Fitting a nanobody to a KTSC domain

A protein surface that mixes greasy side chains with charged ones poses an awkward chemical problem. A binder has to cover the nonpolar groups while offering something to each charge it cuts off from water. The largely helical site considered here, on a KTSC domain-containing protein from Flavobacteriaceae, was such a surface, and the binder was a nanobody. All structures and binding effects described below came from computational models and are not experimental results.

Target sequence: MRSILMLLLLFLASNNSFSQNYAIPLGTDKYLTCDELETLIVKKCELKYGWDDYELKSSFLEKIKLYSRHTSNFALVKMKDNDSYYVYCNISNDNFELFRVFIETGHNSGKLFNEYISPNKCDCK

Starting nanobody: QVQLQESGGGLVQAGDSLRLSCTTSGSTSRILVTGWFRQAPGEEREFGASIVYDGITYYADSVKGRFTISRDNAKNTVYLQMNSLKAEDTAVYYCAALVRLGRGSSLYYLYWGQGTQVTVSS

Folding the sequences together gives this model.
Amino acid sequence: MRSILMLLLLFLASNNSFSQNYAIPLGTDKYLTCDELETLIVKKCELKYGWDDYELKSSFLEKIKLYSRHTSNFALVKMKDNDSYYVYCNISNDNFELFRVFIETGHNSGKLFNEYISPNKCDCK
Amino acid sequence: QVQLQESGGGLVQAGDSLRLSCTTSGSTSRILVTGWFRQAPGEEREFGASIVYDGITYYADSVKGRFTISRDNAKNTVYLQMNSLKAEDTAVYYCAALVRLGRGSSLYYLYWGQGTQVTVSS
């Protein structure tokens, strides 16, 4: 009861949960589900870049959205064989910018995802 | 702040080889990736090859197996070795480098060279 209520109060208390923490503390806060984390990213982070199937031209990637907030970078990735988004966290600024520039300069999106995004799957339930 | 100079372009015959060089100058920048792009008259600029700071390389399908990108860090130079050249390889070739500006900076800039002409006669 108390730990669940504390988690609910922290989650519902205010928008300050993001502003008090410039990054989502994935290593020490394991109560977020991946769906909850996706919702939080969409609601609180800035969508910086997005590519759909037409642009990706991949056998397995359907859509990629890159989000940032302060110094934290995230990716939401939709695969062609799954209706849900996969959530990726703690993408370094260098890898975030490399990925963006590579996609926009005509590099192979599947190789880029495997190199720069997929190693950073979030630690969510 | 960072300058790129291409060299090694010229007129060659189909089947010939040519090596392009891209030399970077500037004392405080970190280059994350250097790449080669090309633009034929009336066409959009297209990706050819790139080499990342950690040595990973990428190639467009149209040049894979014929072109090789490499780097000599001592000379601050990236090379594009172009073998088995075809008439359709005729283009202005540009190098580009993605640079992180400053130590600890979140600022990035994609620098472009002026280009070097490659002409392959059939």
């Amino acid at each position: 009861m108390r730990s669940i209520l504390m988690l609910l109060l922290l989650f519902l208390a205010s928008n300050n949960s993001f502003s008090q923490n410039y990054a989502i503390p994935l290593g020490t806060d394991k109560y977020l589900t991946c769906d909850e984390l996706e919702t939080l990213i969409v609601k609180k982070c800035e969508l910086k870049y997005g590519w759909d199937d037409y642009e990706l031209k991949s056998s397995f990637l359907e859509k990629i959205k890159l989000y940032s907030r302060h110094t934290s970078n995230f990716a939401l990735v939709k695969m062609k064989d799954n209706d849900s988004y996969y959530v990726y966290c703690n993408i370094s600024n260098d890898n975030f910018e490399l990925f963006r520039v590579f996609i926009e300069t005509g590099h192979n999106s599947g190789k880029l995802f495997n190199e720069y995004i997929s190693p950073n799957k979030c630690d969510c339930k | 702040q960072v300058q790129l100079q291409e060299s090694g372009g010229g007129l060659v015959q189909a089947g010939d080889s040519l090596r392009l060089s891209c030399t970077t100058s500037g004392s405080t920048s970190r280059i994350l990736v250097t790449g080669w792009f090309r633009q034929a008259p009336g066409e959009e600029r297209e990706f050819g090859a790139s080499i990342v700071y950690d040595g990973i390389t990428y190639y467009a399908d149209s040049v894979k197996g014929r072109f090789t990108i490499s780097r000599d860090n001592a000379k601050n130079t990236v090379y594009l070795q172009m073998n088995s050249l075809k008439a359709e390889d005729t283009a202005v070739y540009y190098c580009a480098a993605l640079v992180r500006l400053g130590r600890g900076s979140s600022l990035y800039y994609l620098y472009w060279g002026q280009g070097t002409q490659v002409t392959v006669s059939s």

Residues are numbered sequentially along each chain, without an antibody numbering scheme. Substitutions always refer to the nanobody, and each variant was built on and compared with the reference, the best design up to that point.

Y58R+R100K was predicted to be deleterious. In CDR2, Tyr58 had packed against the target's Phe102, His107 and Leu112, and arginine traded that packing for a salt bridge to target Glu115. In CDR3, Lys100 kept the salt bridge that arginine had made to target Asp94 but lost the accompanying packing. The nanobody's Arg30 also paired with Asp94, while its Ser50 lost a hydrogen bond to His107. The new charge pairs apparently did not repay the losses, though neither substitution could be blamed alone.

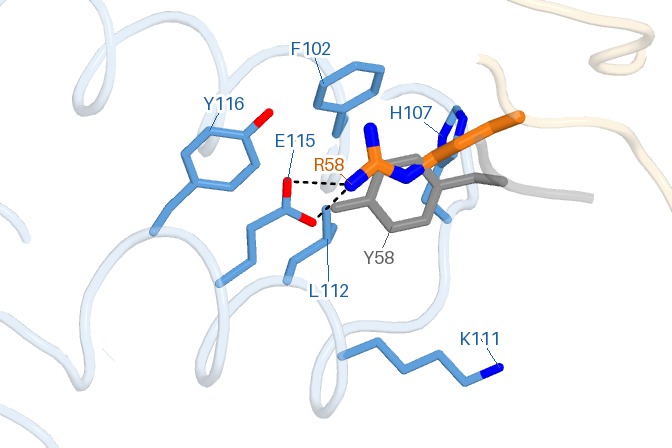
Y58R near target Phe102, His107, Leu112 and Glu115, with the old side chain in gray, the new one in orange and target residues in blue. Dashes in these pictures mark polar contacts in a single prediction; the discussion ignores those that don't recur across predictions.

Y53I+Y108L was predicted to be very harmful. Tyr53 in CDR2 had only grazed target Leu98, and isoleucine made no lasting contact. Tyr108 in CDR3 had lain against the target's Asn93, Asp94 and Glu97, hydrogen bonding to the backbone of the first two and to the Asp94 side chain. Leucine, which has no hydroxyl, retained only the Glu97 packing. The nanobody shifted, and its Leu32, Val33 and Leu98 all lost contacts, suggesting that Tyr108 had helped hold it in place.

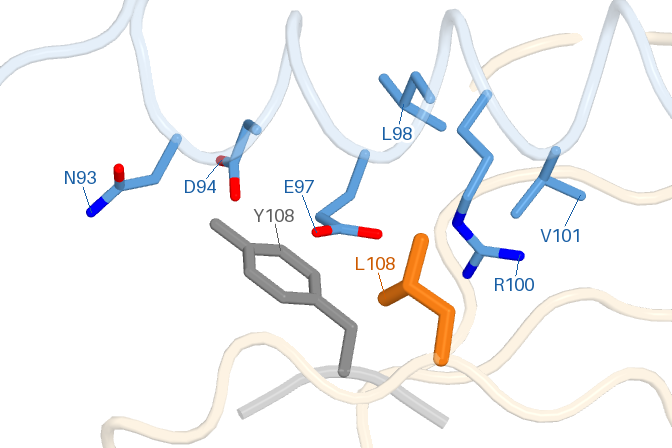
Y108L beside target Asn93, Asp94 and Glu97.

For L32Y+Y108R, the prediction was strongly deleterious. Leu32 in CDR1 had rested on the target's Asp94 and Leu98, and Tyr108 was replaced as well. Arginine might seem a natural partner for the nearby acids, but the model found no convincing placement for the nanobody, leaving no new contacts to interpret.

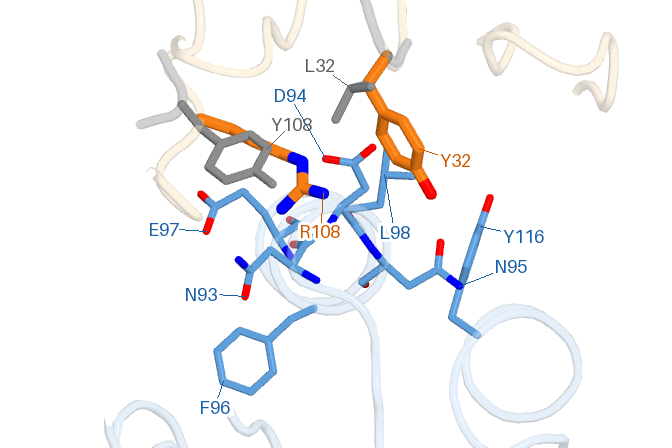
L32Y+Y108R overlaid on the reference pose, near target Asn93, Asp94, Glu97 and Leu98.

V52I+Y108K was also predicted to be highly deleterious, with no reliable binding geometry. Val52 in CDR2 had packed on target Phe102, and isoleucine added only a carbon there. Losing Tyr108 seemed the likelier cause, since a flexible lysine cannot mimic a rigid ring tipped with a hydroxyl.

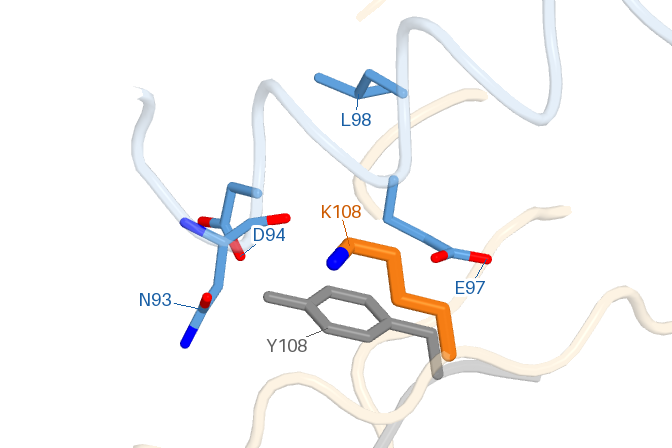
Y108K overlaid on the reference pose, near target Asn93, Asp94 and Glu97.

Y58D was predicted to be severely harmful on its own, and the complex could no longer be modelled with confidence. Aspartate removed the ring that had covered the target's Phe102, His107 and Leu112 and introduced a negative charge near its Glu115. Together with the arginine variant, this suggested that the patch preferred a broad, uncharged face.

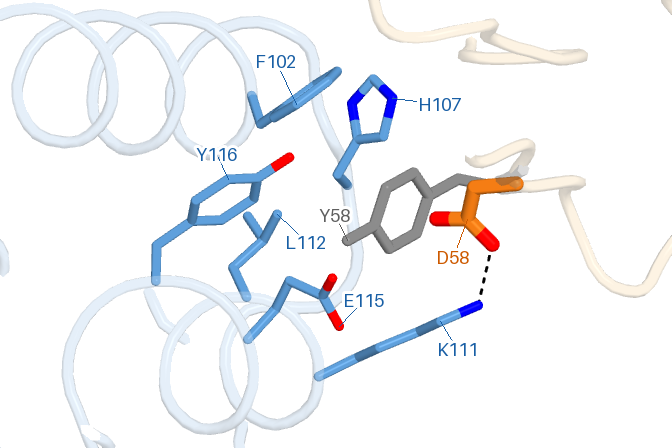
Y58D among target Phe102, His107, Leu112 and Glu115.

L98I, in CDR3, was predicted to be strongly deleterious. The original leucine had packed on the target's Glu97, Leu98 and Val101, whereas its isomer yielded no dependable pose. Isoleucine is about as hydrophobic but branches closer to the backbone, so shape was the probable difficulty.

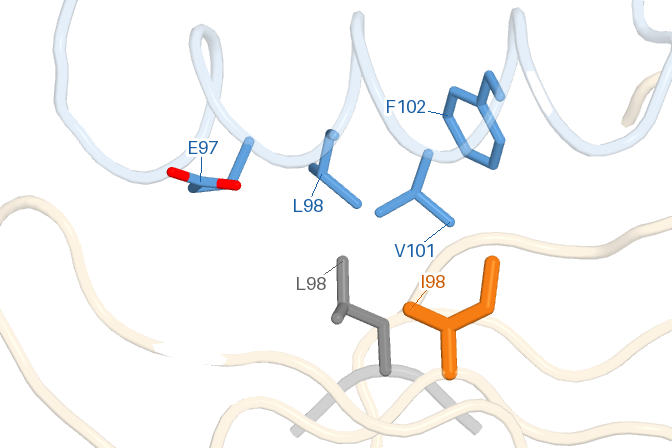
L98I facing target Glu97, Leu98 and Val101.

With Y58L+Y108L, the predicted effect was very harmful. Both tyrosines gave way to smaller nonpolar side chains, and no trustworthy arrangement emerged. Plain hydrophobicity apparently could not replace both the ring over target Phe102 and the hydrogen bonds around target Asp94.

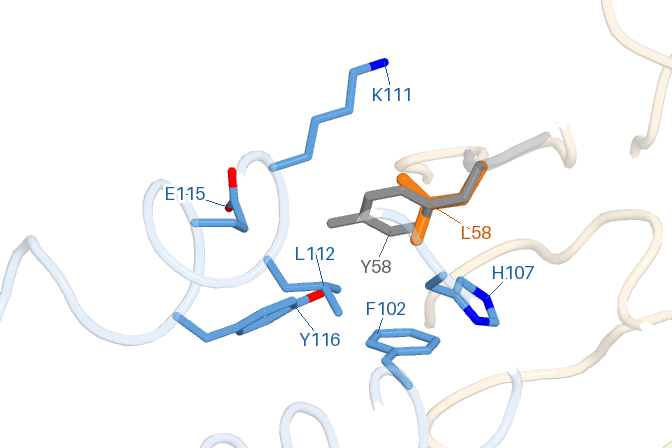
Y58L overlaid on the reference pose, near target Phe102, His107 and Leu112.

L32K+V33F, a pair in CDR1, was predicted to be beneficial. Lys32 preserved leucine's packing on the target's Asp94 and Leu98 and added a salt bridge to Asp94, as lysine's hydrocarbon stem and charged tip allow. Phe33 kept valine's contacts with target Leu98 and Phe102 and reached Val101 as well. Either or both could have supplied the gain, and the pair became the reference.

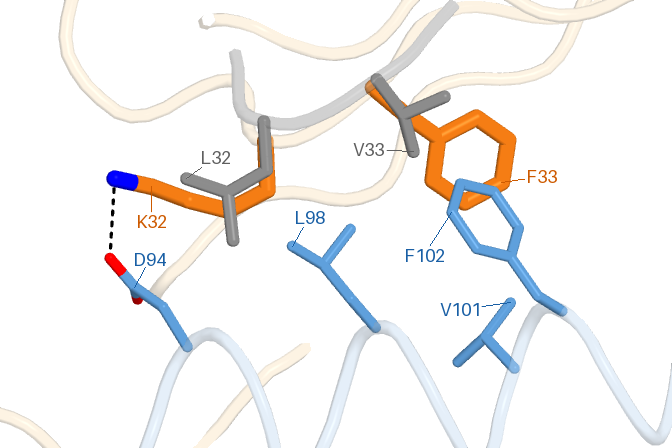
L32K+V33F against target Asp94, Leu98, Val101 and Phe102.

S105H was predicted to be helpful. This CDR3 serine had hardly reached target Asn93. Histidine packed against the target's Lys48, Asn93, Phe96 and Glu97 and hydrogen bonded to its Asn73, Asn93 and Glu97, while the nanobody's Val52 picked up target Leu98. A ring that can both donate and accept hydrogen bonds plausibly suited this partly polar spot. His105 was carried forward.

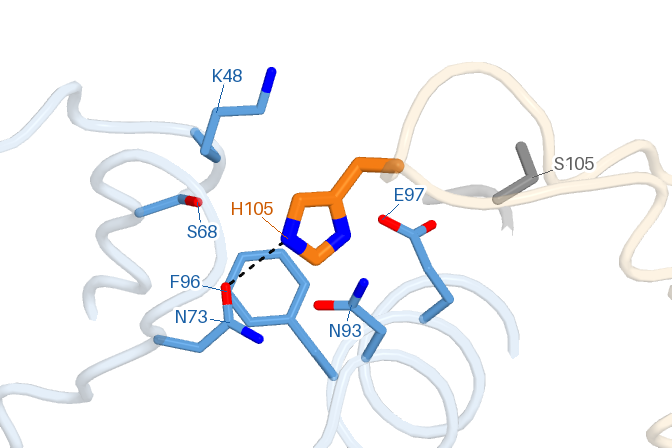
S105H with the earlier binder overlaid on the new pose, among target Lys48, Asn73, Asn93, Phe96 and Glu97.

F33W was predicted to be highly harmful. Tryptophan retained phenylalanine's packing on the target's Leu98, Val101 and Phe102 and added His107. Elsewhere, the nanobody's Tyr58 gained target Lys111 and its Lys32 lost target Leu98. These contacts did not explain so large a decline, although the bigger ring may have crowded the interface.

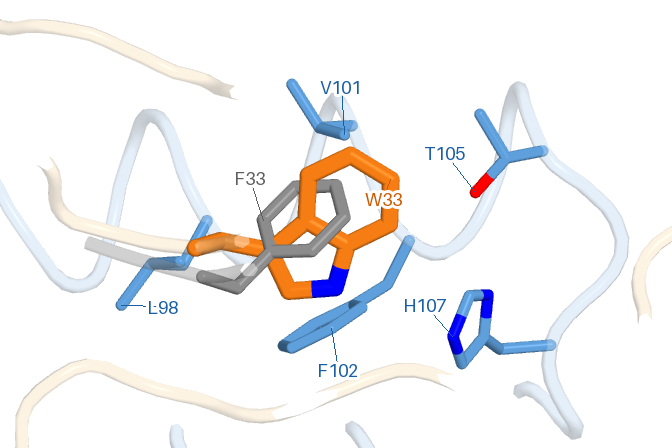
F33W beside target Leu98, Val101, Phe102 and His107.

The prediction for L110N was deleterious. Leu110 in CDR3 had packed on target Val101, whereas asparagine merely brushed that residue and target Arg100. The nanobody's Val52 also lost its contact with target Leu98. A polar amide was probably a poorer cover for valine.

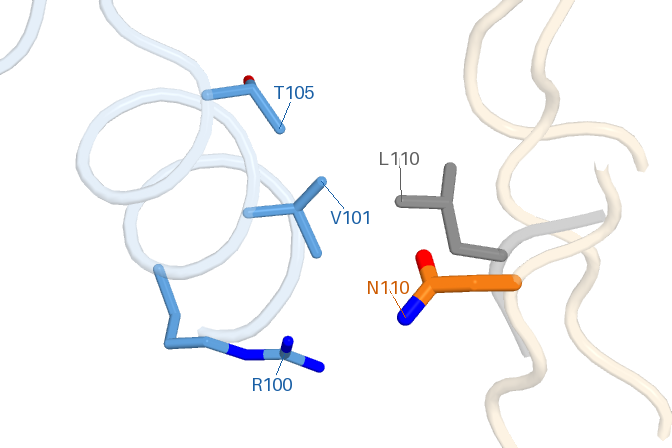
L110N near target Arg100 and Val101.

L98F+L107D, both in CDR3, was predicted to be beneficial. In the reference, the nanobody's Leu98 touched target Leu98 and Val101, and phenylalanine extended this to Glu97. Neither leucine nor aspartate at 107 made steady contact with the target. The backbone of the nanobody's Arg103 gained a hydrogen bond to target Asn93, while Phe33 and Val52 lost target Leu98 and His105 lost target Lys48. Phe98 offered the more visible explanation, but Asp107 could have acted indirectly through the loop. Both entered the reference.

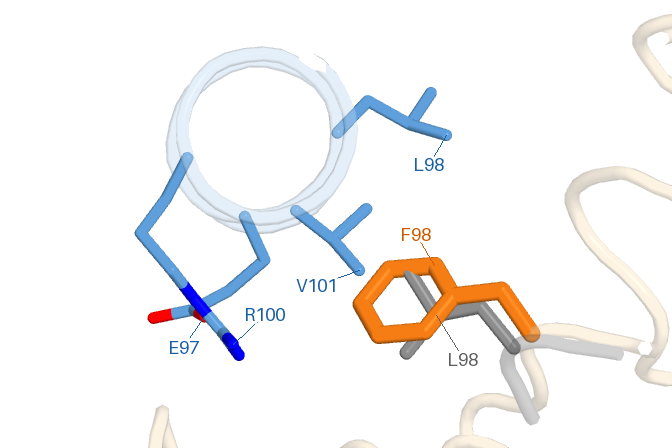
L98F against target Glu97, Leu98 and Val101.

F33S+Y108F was predicted to be severely deleterious, and the model could not settle on a pose. Serine removed the ring covering target Val101 and Phe102, while phenylalanine removed the hydroxyl that Tyr108 presented near target Asn93 and Asp94. Either loss might have been enough.

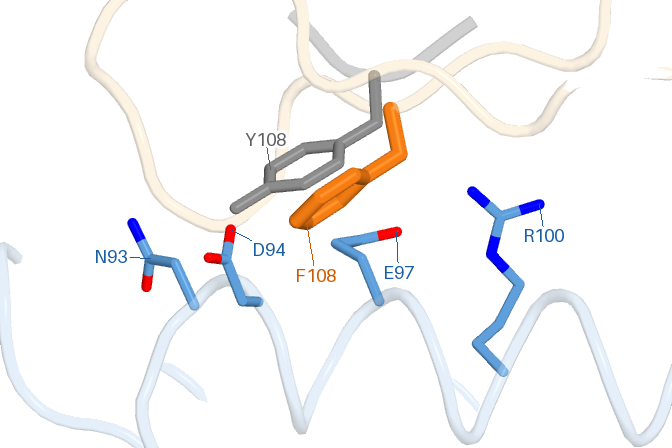
Y108F overlaid on the reference pose, near target Asn93, Asp94 and Glu97.

F98Y+L110Y was predicted to be harmful. Tyr98 hydrogen bonded to the target's Glu97 and Arg100, but of phenylalanine's packing partners it kept only Val101. Tyr110 just skimmed Val101, much as leucine did by this stage. Contacts also shuffled elsewhere, with the nanobody's Phe37 losing target Thr105 and its Phe47 gaining it. The new hydrogen bonds may not have offset the lost packing, though the substitutions were not tested separately.

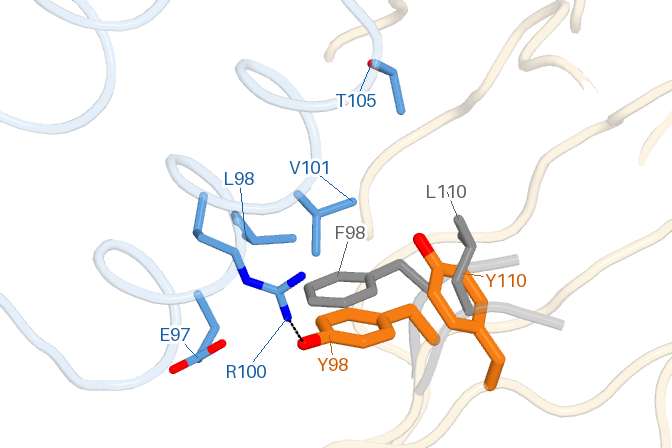
F98Y+L110Y near target Glu97, Leu98, Arg100 and Val101.

K32R+G104E was predicted to be neutral. Like lysine, Arg32 formed a salt bridge to target Asp94 and packed on target Leu98, though it no longer packed on Asp94. Gly104 in CDR3 had scarcely met target Asn93, and glutamate found no stable partner on the target. The reference was kept.

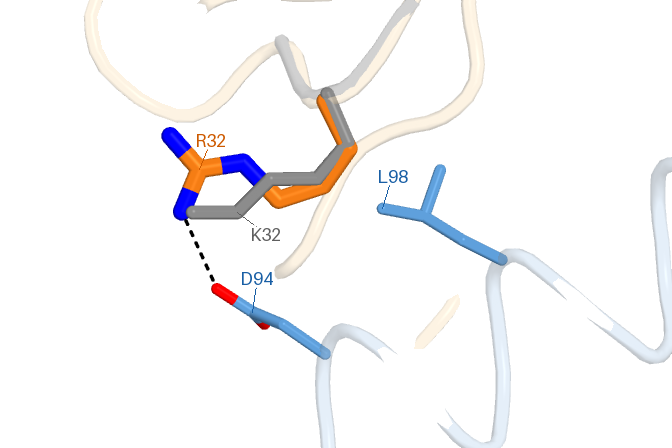
K32R beside target Asp94 and Leu98.

The best design overall carried L32K+V33F+L98F+S105H+L107D. It was predicted to bind far better than the starting nanobody, with a confidently modelled interface.

Final nanobody: QVQLQESGGGLVQAGDSLRLSCTTSGSTSRIKFTGWFRQAPGEEREFGASIVYDGITYYADSVKGRFTISRDNAKNTVYLQMNSLKAEDTAVYYCAAFVRLGRGHSDYYLYWGQGTQVTVSS

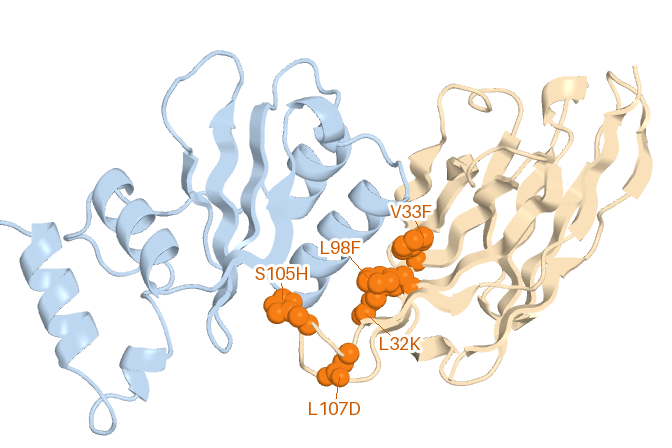
The final complex, with the target in pale blue, the nanobody in pale orange and the substituted side chains as orange spheres.

Across the target's nonpolar stretch of Leu98, Val101, Phe102 and Leu112, the predictions favored aromatic rings of the right size: phenylalanine at nanobody positions 33 and 98 and tyrosine at 58, with leucine retained at 110. Around the target's polar Asn93, Asp94 and Glu97, they favored side chains that combined packing with hydrogen bonds or charge pairing. These were the nanobody's His105, Tyr108, Arg100 and a lysine or arginine at 32. Tyr108 was never changed alone, but every variant lacking it fared much worse.

The predictions argued against tryptophan at nanobody position 33, isoleucine at 98, asparagine at 110 and a charge in place of the ring at 58. Extra contacts were no guarantee of improvement, and new salt bridges or hydrogen bonds looked most useful when the existing packing survived.